The target is the sulfur carrier subunit of molybdopterin synthase from Euryarchaeota: MSVKIRFFARFRELLGTDVLATPAPGMTLSGLVKDVAGENKEGYDAIFDEQGAFREFVILMRNTKRVDTADAEKILVTDGDEVAVFPPVAGG

The starting binder is a nanobody (VHH): QLQLVESGGGLVQAGGSMRLSCAASRNITNYWVGWHRQAPGKQRELVAKIGERVILQADSVKGRFTISRDNTKNTVYLQMNSLKVEDTAVYYCAASGYPSSREYWGQGTQVTVSS

Predicted structure:
């Protein structure tokens, strides 16, 4: 199983871009992003709070469609998925 | 506390192969362990890392590099095939627990790919 993960803007600077993941069976969308971001503490902390939830401003996309981050723990990744993670881009 | 020692770097011709090793001083089963590289004038970037549930790799090395782990030797390997001049960099082994854990880094090993 192969899933592409892309981080944008400052997340890209912390975590890189165009990451290919080979997750174990049963991996959730949130679990995958957590495992990938967990490589870099600053990147993880920019995306997740102390409870391990996505920070409110994080934009999560799956296959070009926005996903409510509250649902990400219930969504299983599938072969060929493309996942994108953005910070807020319009600050003002 | 956790020490990482890279080996296997050096000079290789384009199209060639090289295998890097990263030996850890303690059991690494519950760690993310992998490789980052930094070319002159560029930011350090992920090459590949192996965790308990996921293997990650940069798209630029897809099909050419393979990461593997031997937990009985506390060692992670990076097999690099079809090397390109663009792969020239200092390669660093790095490990971290999941999530918010301390990061551990090796001193780096130079890989130079000549045309």

Residues are numbered sequentially along each chain, not by an antibody scheme. All structures and binding effects described here are computed, and none has been measured.

The site has two parts. One is a target strand running from V19 to P23. The binder's CDR2 lies alongside it, with R53, I55 and Q57 making backbone-to-backbone hydrogen bonds to target A24, T22 and L20, respectively. Between these, binder V54 rests against target A21, P23, L32 and D35, and binder L56 against target V19, A21 and V36. The other part is a helical surface bearing the acidic target residues D35 and E39, which form salt bridges with binder R53 and K49, respectively. Here binder W32 in CDR1 meets target D35, while Y98 and P99 in CDR3 cover target D35, G38 and Y44. Each design below is made from the best one so far, called the parent, and compared with it.

The first design changes W to H at position 32, R to H at position 53 and L to E at position 56. It is predicted to impair binding severely, and the binder cannot be placed reliably on the target. Losing the salt bridge to target D35 and putting a charge among target V19, A21 and V36 are both plausible causes, but their effects cannot be separated.

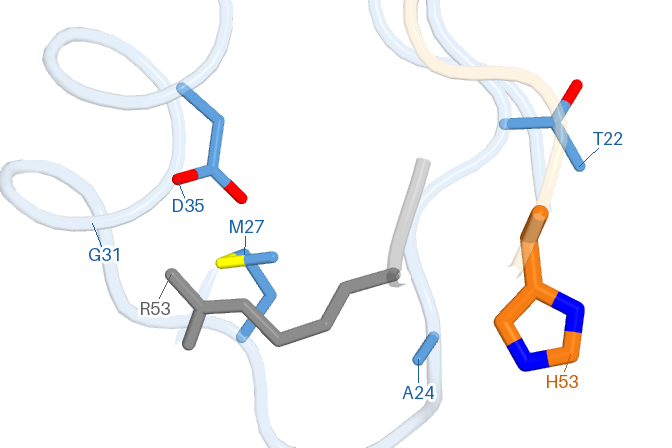
R to H at position 53, overlaid on the parent's pose, with the old side chain gray, the new one orange and target T22, A24, M27, G31 and D35 blue. Dashes in these pictures mark polar contacts in a single prediction; the text follows the consensus of the predictions, so the two can differ.

Changing P to L at position 99 is predicted to improve binding greatly. Leucine keeps the contact with target Y44 and adds a backbone hydrogen bond to target G38. Proline has no amide hydrogen and restricts the backbone, so its removal may let CDR3 settle against the helix. In keeping with this, binder S96 and Y98 gain hydrogen bonds to the backbone of target E39 and K34, although CDR2 loses some packing. This design becomes the parent.

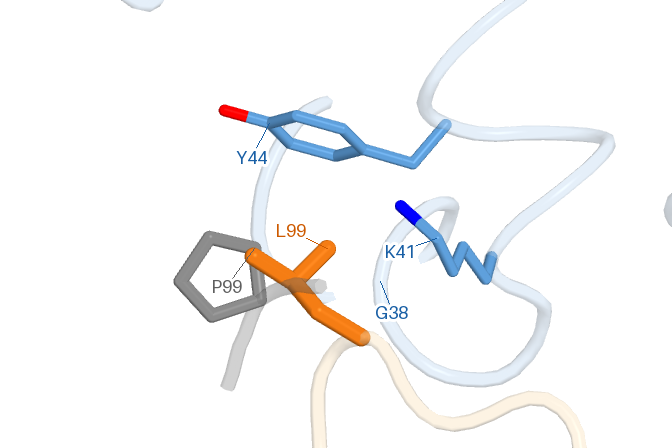
P to L at position 99, with target G38, K41 and Y44.

With E to L at position 103, predicted binding is essentially unchanged. Neither side chain holds a steady contact with the target, and binder S96 loses its hydrogen bond to target E39 at no evident cost. The parent stays.

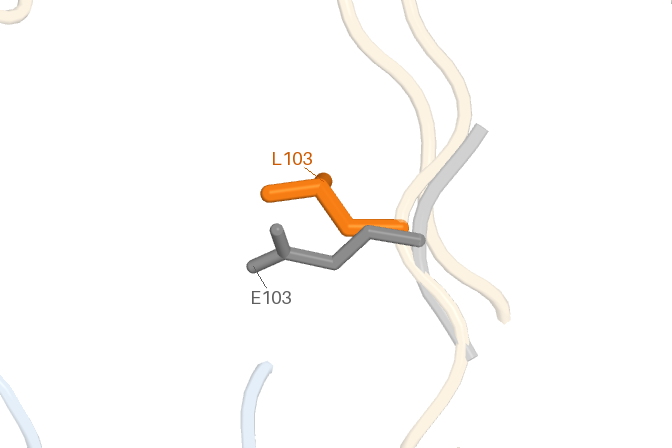
E to L at position 103, with no target residue near enough to draw.

Replacing Q with Y at position 57 is predicted to impair binding sharply, and is not kept. The backbone bond to target L20 survives, and binder V54 even regains contact with target A21, so the contacts do not explain the result.

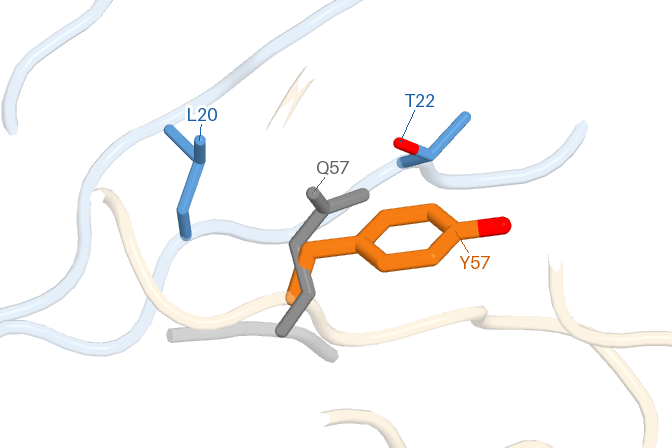
Q to Y at position 57, beside target L20 and T22.

The next design combines I to A at position 55, L to V at position 56 and Y to V at position 98, and is predicted to impair binding greatly. Binder A55 retains the backbone bond to target T22, but the shorter V56 touches target V19 and A21 without reaching V36. Binder Y98 had lain across target K34, D35 and G38, whereas valine only grazes G38, and the hydrogen bonds from binder positions 96 and 98 disappear. Together, the smaller side chains probably leave the interface underfilled. None is carried forward.

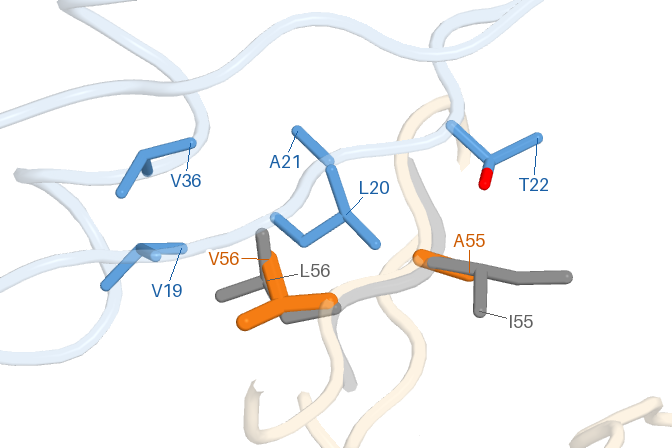
L to V at position 56 and I to A at position 55, with target V19 to T22 and V36.

Changing W to K at position 32, S to N at position 96 and E to L at position 103 is predicted to improve binding. Lysine preserves tryptophan's hydrogen bond to the backbone of target D35 and adds salt bridges to both D35 and E39. Binder N96 only brushes the target, but L103 now leans on target E39. In the binder's framework, H36 gains a hydrogen bond to that glutamate and L46 meets target V19, while binder V54 and Y98 give up some contacts. A positive charge between two acids makes chemical sense, though no single replacement can take the credit. All three enter the parent.

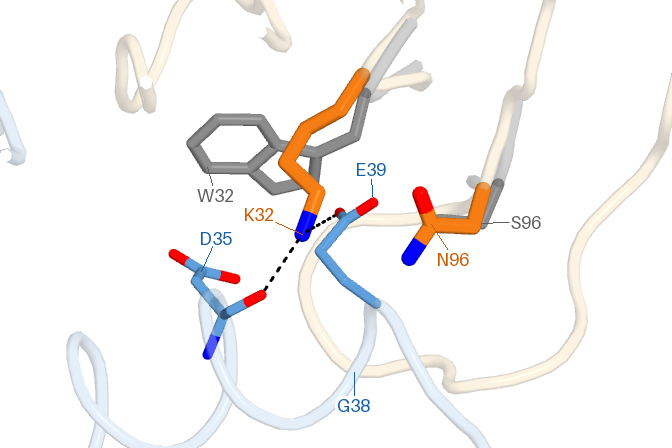
W to K at position 32 and S to N at position 96, with the old binder overlaid on the new pose near target D35, G38 and E39.

On this parent, Q to Y at position 57 is again predicted to impair binding severely. This time no dependable pose emerges, so the backbone bond to target L20 cannot be assessed. Glutamine stays.

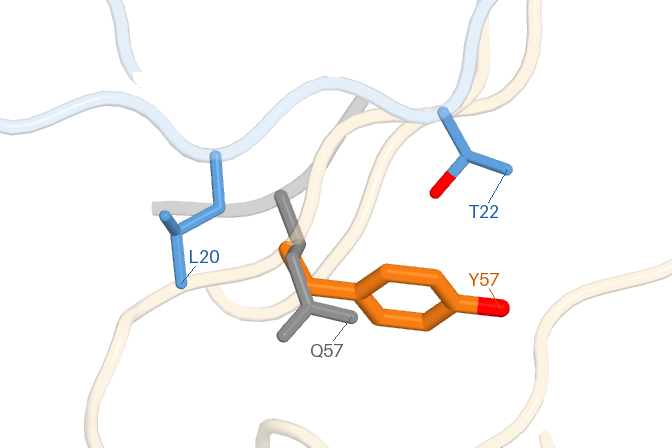
Q to Y at position 57, near target L20 and T22.

A design with R to N at position 53, S to Q at position 100 and S to D at position 101 is predicted to impair binding. Asparagine keeps the backbone bond to target A24 but loses arginine's contacts with target M27 and D35. Binder S101 had nestled against target G38, K41 and Y44, and neither D101 nor Q100 makes a lasting contact. The cost could come from either loop, and the parent is retained.

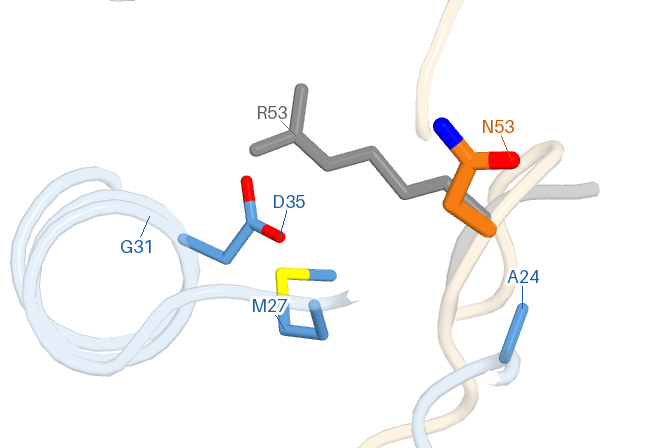
R to N at position 53, with target A24, M27, G31 and D35.

The replacement V to L at position 54 is predicted to impair binding greatly. Leucine still touches target P23 and also reaches D35, but binder K32 loses its hydrogen bond to target D35 and its salt bridge to E39. The extra carbon seems enough to disturb the neighboring polar contacts, and valine stays.

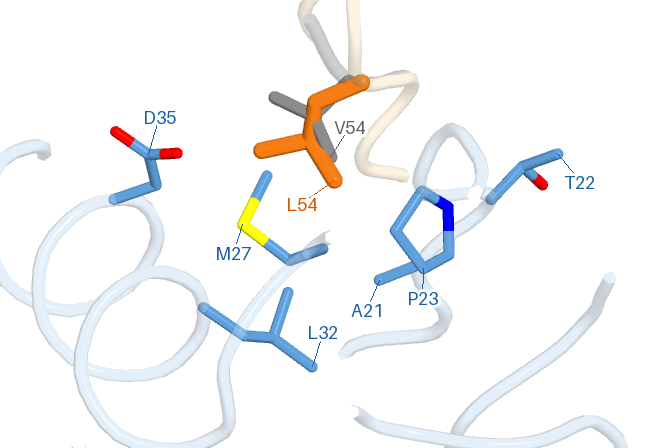
V to L at position 54, among target A21 to P23, M27, L32 and D35.

Changing L to Q at position 99 is predicted to improve binding. In the parent, leucine now rests on target K34. Glutamine holds that contact, extends to target G31 and adds a hydrogen bond involving the backbone with target D35, while binder N96 gains one to target E39. A long polar side chain may suit this charged helix better than a hydrocarbon does. Binder R53 loses its contact with target M27 and its salt bridge to D35, which suggests that neither is essential. The design becomes the parent.

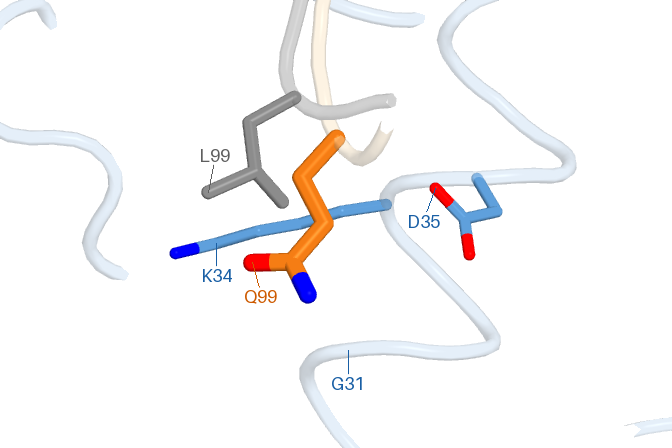
L to Q at position 99, with target G31, K34 and D35.

The replacement L to F at position 56 is predicted to impair binding severely. Leucine fits among target V19, A21, V36 and E39, whereas the phenylalanine design has no trustworthy pose and is dropped. The rigid ring is probably too bulky for this space, hydrophobic though it is.

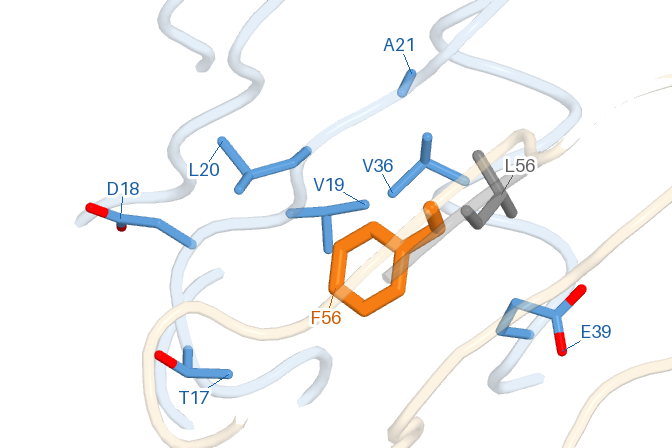
L to F at position 56, overlaid on the parent's pose, with target T17 to A21, V36 and E39.

Changing L to Q at position 103 leaves predicted binding about the same. Glutamine lies against target E39 as leucine does, and adds a hydrogen bond to it. That bond may only repay the cost of taking the amide out of water. The parent keeps leucine.

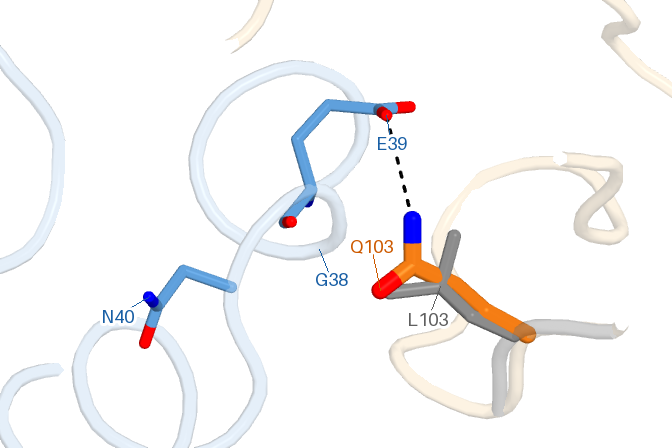
L to Q at position 103, with target G38, E39 and N40.

A design with V to R at position 54 is predicted to impair binding greatly. Its placement is uncertain, leaving no contacts to compare. A long, charged side chain presumably cannot fit where valine meets target P23, and it is not kept.

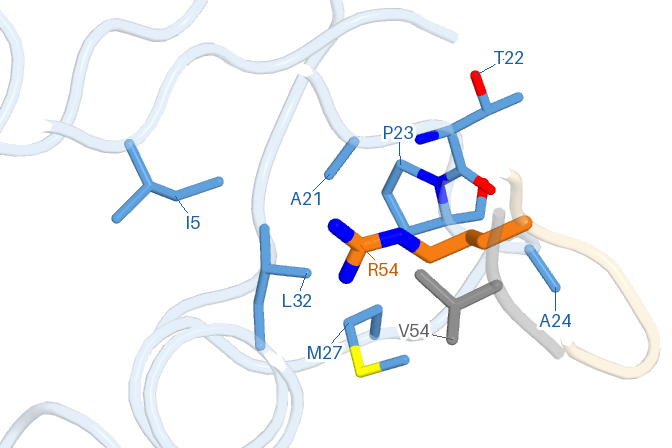
V to R at position 54, overlaid on the parent's pose, with target I5, A21 to A24, M27 and L32.

Together, R to M at position 53, V to H at position 54 and I to Y at position 55 are predicted to impair binding severely. They rewrite the stretch that pairs with target T22 to A24, and no reliable complex results. Histidine fits the pattern of larger residues faring poorly at position 54, but the other replacements may contribute. The parent stands.

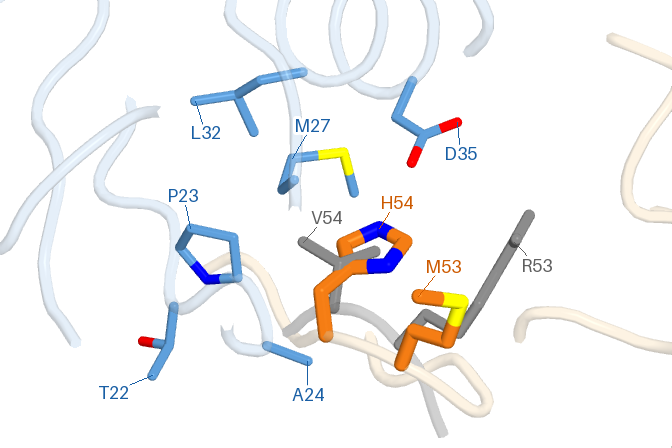
V to H at position 54 and R to M at position 53, with target T22 to A24, M27, L32 and D35.

Combining L to R at position 56, S to P at position 101 and L to Y at position 103 is predicted to impair binding greatly. This design also lacks a credible pose and is set aside. Arginine would bring charge to the patch around target V19 and V36, and proline could distort CDR3, but neither explanation is tested alone.

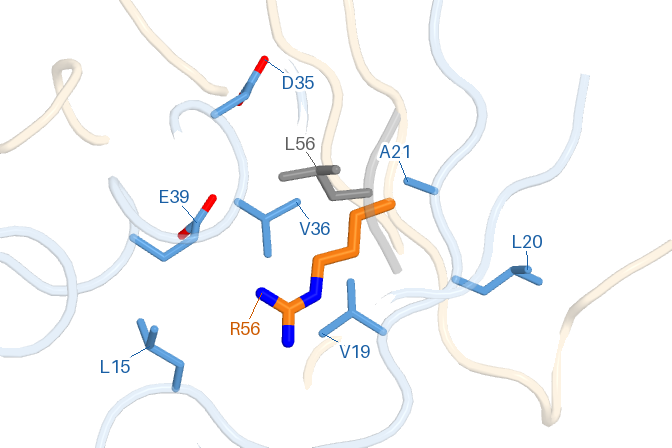
L to R at position 56, with target L15, V19 to A21, D35, V36 and E39.

The replacement K to R at position 32 is predicted to impair binding sharply. Arginine keeps the hydrogen bond and salt bridge to target D35 but does not bridge to E39. Binder N96 also loses its bond to target E39, and binder L46 and Q99 part from target V19 and G31. Positive charge alone appears insufficient, and lysine's compact tip may fit between the acids better than the broad guanidinium group. Lysine is retained.

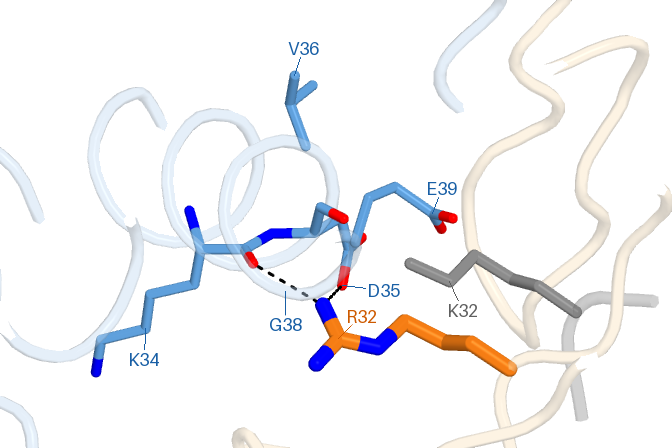
K to R at position 32, with target K34, D35, V36, G38 and E39.

Changing V to Q at position 54 is predicted to impair binding greatly. Glutamine keeps contact with target P23 and hydrogen-bonds to D35, yet binder K32 loses the same interactions it lost with leucine at position 54. Since polar and nonpolar replacements do similar damage, size or shape is the likelier cause. Valine remains.

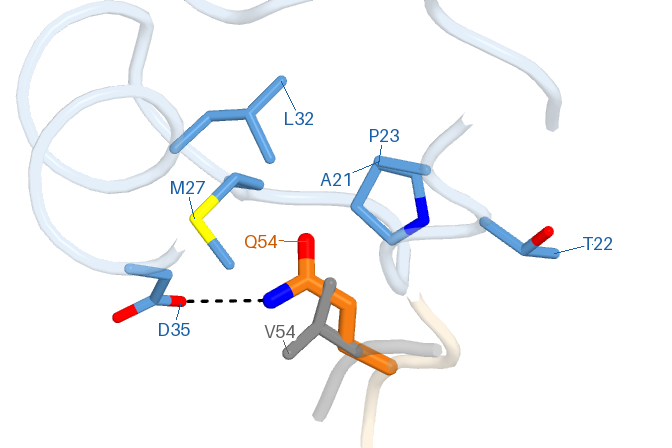
V to Q at position 54, among target A21 to P23, M27, L32 and D35.

A design carrying S to Y at position 101 is predicted to impair binding. Tyrosine touches target G38 and Y44 but loses K41. Binder L56 and N96 disengage from target E39, and binder Q99 from target G31, although binder R53 recovers its contacts with target M27 and D35. The ring may shift the binder on the helix, and it is not adopted.

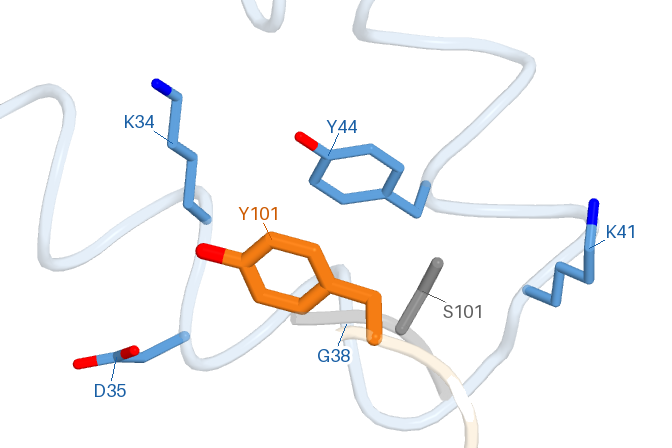
S to Y at position 101, with target K34, D35, G38, K41 and Y44.

The replacement Q to I at position 57 is predicted to impair binding severely. Isoleucine keeps the backbone bond to target L20 and adds packing against it, but binder L56 and N96 lose contact with target E39, and binder Q99 with target G31. A local gain seems to come at the expense of the wider fit, and the parent is unchanged.

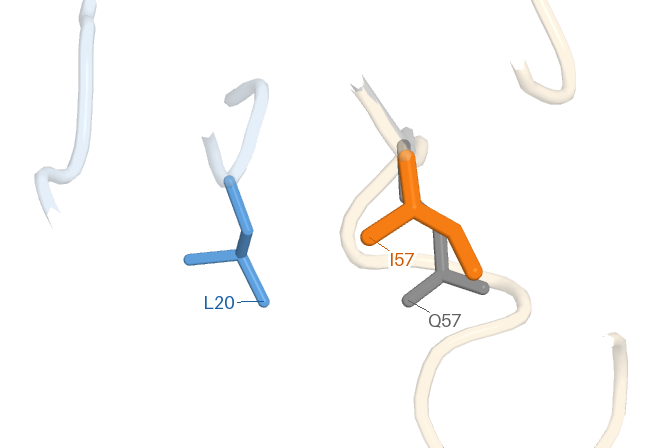
Q to I at position 57, beside target L20.

The best design overall carries W to K at position 32, S to N at position 96, P to Q at position 99 and E to L at position 103, which together are predicted to improve binding greatly over the start: QLQLVESGGGLVQAGGSMRLSCAASRNITNYKVGWHRQAPGKQRELVAKIGERVILQADSVKGRFTISRDNTKNTVYLQMNSLKVEDTAVYYCAANGYQSSRLYWGQGTQVTVSS

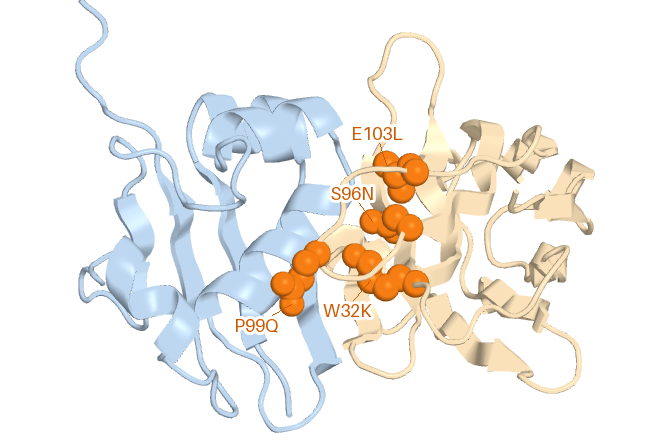
The whole final complex, with the target pale blue, the binder pale orange and side chains that differ from the start as orange spheres.

Along the target strand, the predictions favor a binder that pairs its backbone at positions 53, 55 and 57 with target A24, T22 and L20. They favor a small, branched valine at position 54 against target P23, and leucine at position 56 against target V19, A21 and V36. Larger residues at 54 and an aromatic ring at 56 are best avoided, and charged or shorter residues at 56 also fare poorly, though they appear only alongside other replacements. Position 57 prefers glutamine to tyrosine or isoleucine, even though its visible contact is through the backbone.

On the helical surface, the predictions favor lysine at position 32 bridging target D35 and E39, with binder H36, L46, K49 and N96 gathered around E39. In CDR3 they prefer glutamine to leucine, and leucine to proline, at position 99, and a small serine at 101, while position 103 accepts leucine or glutamine. Arginine at 32 and tyrosine at 101 are disfavored. Across the site, a new local contact tends not to help predicted binding when it loosens the network around target E39.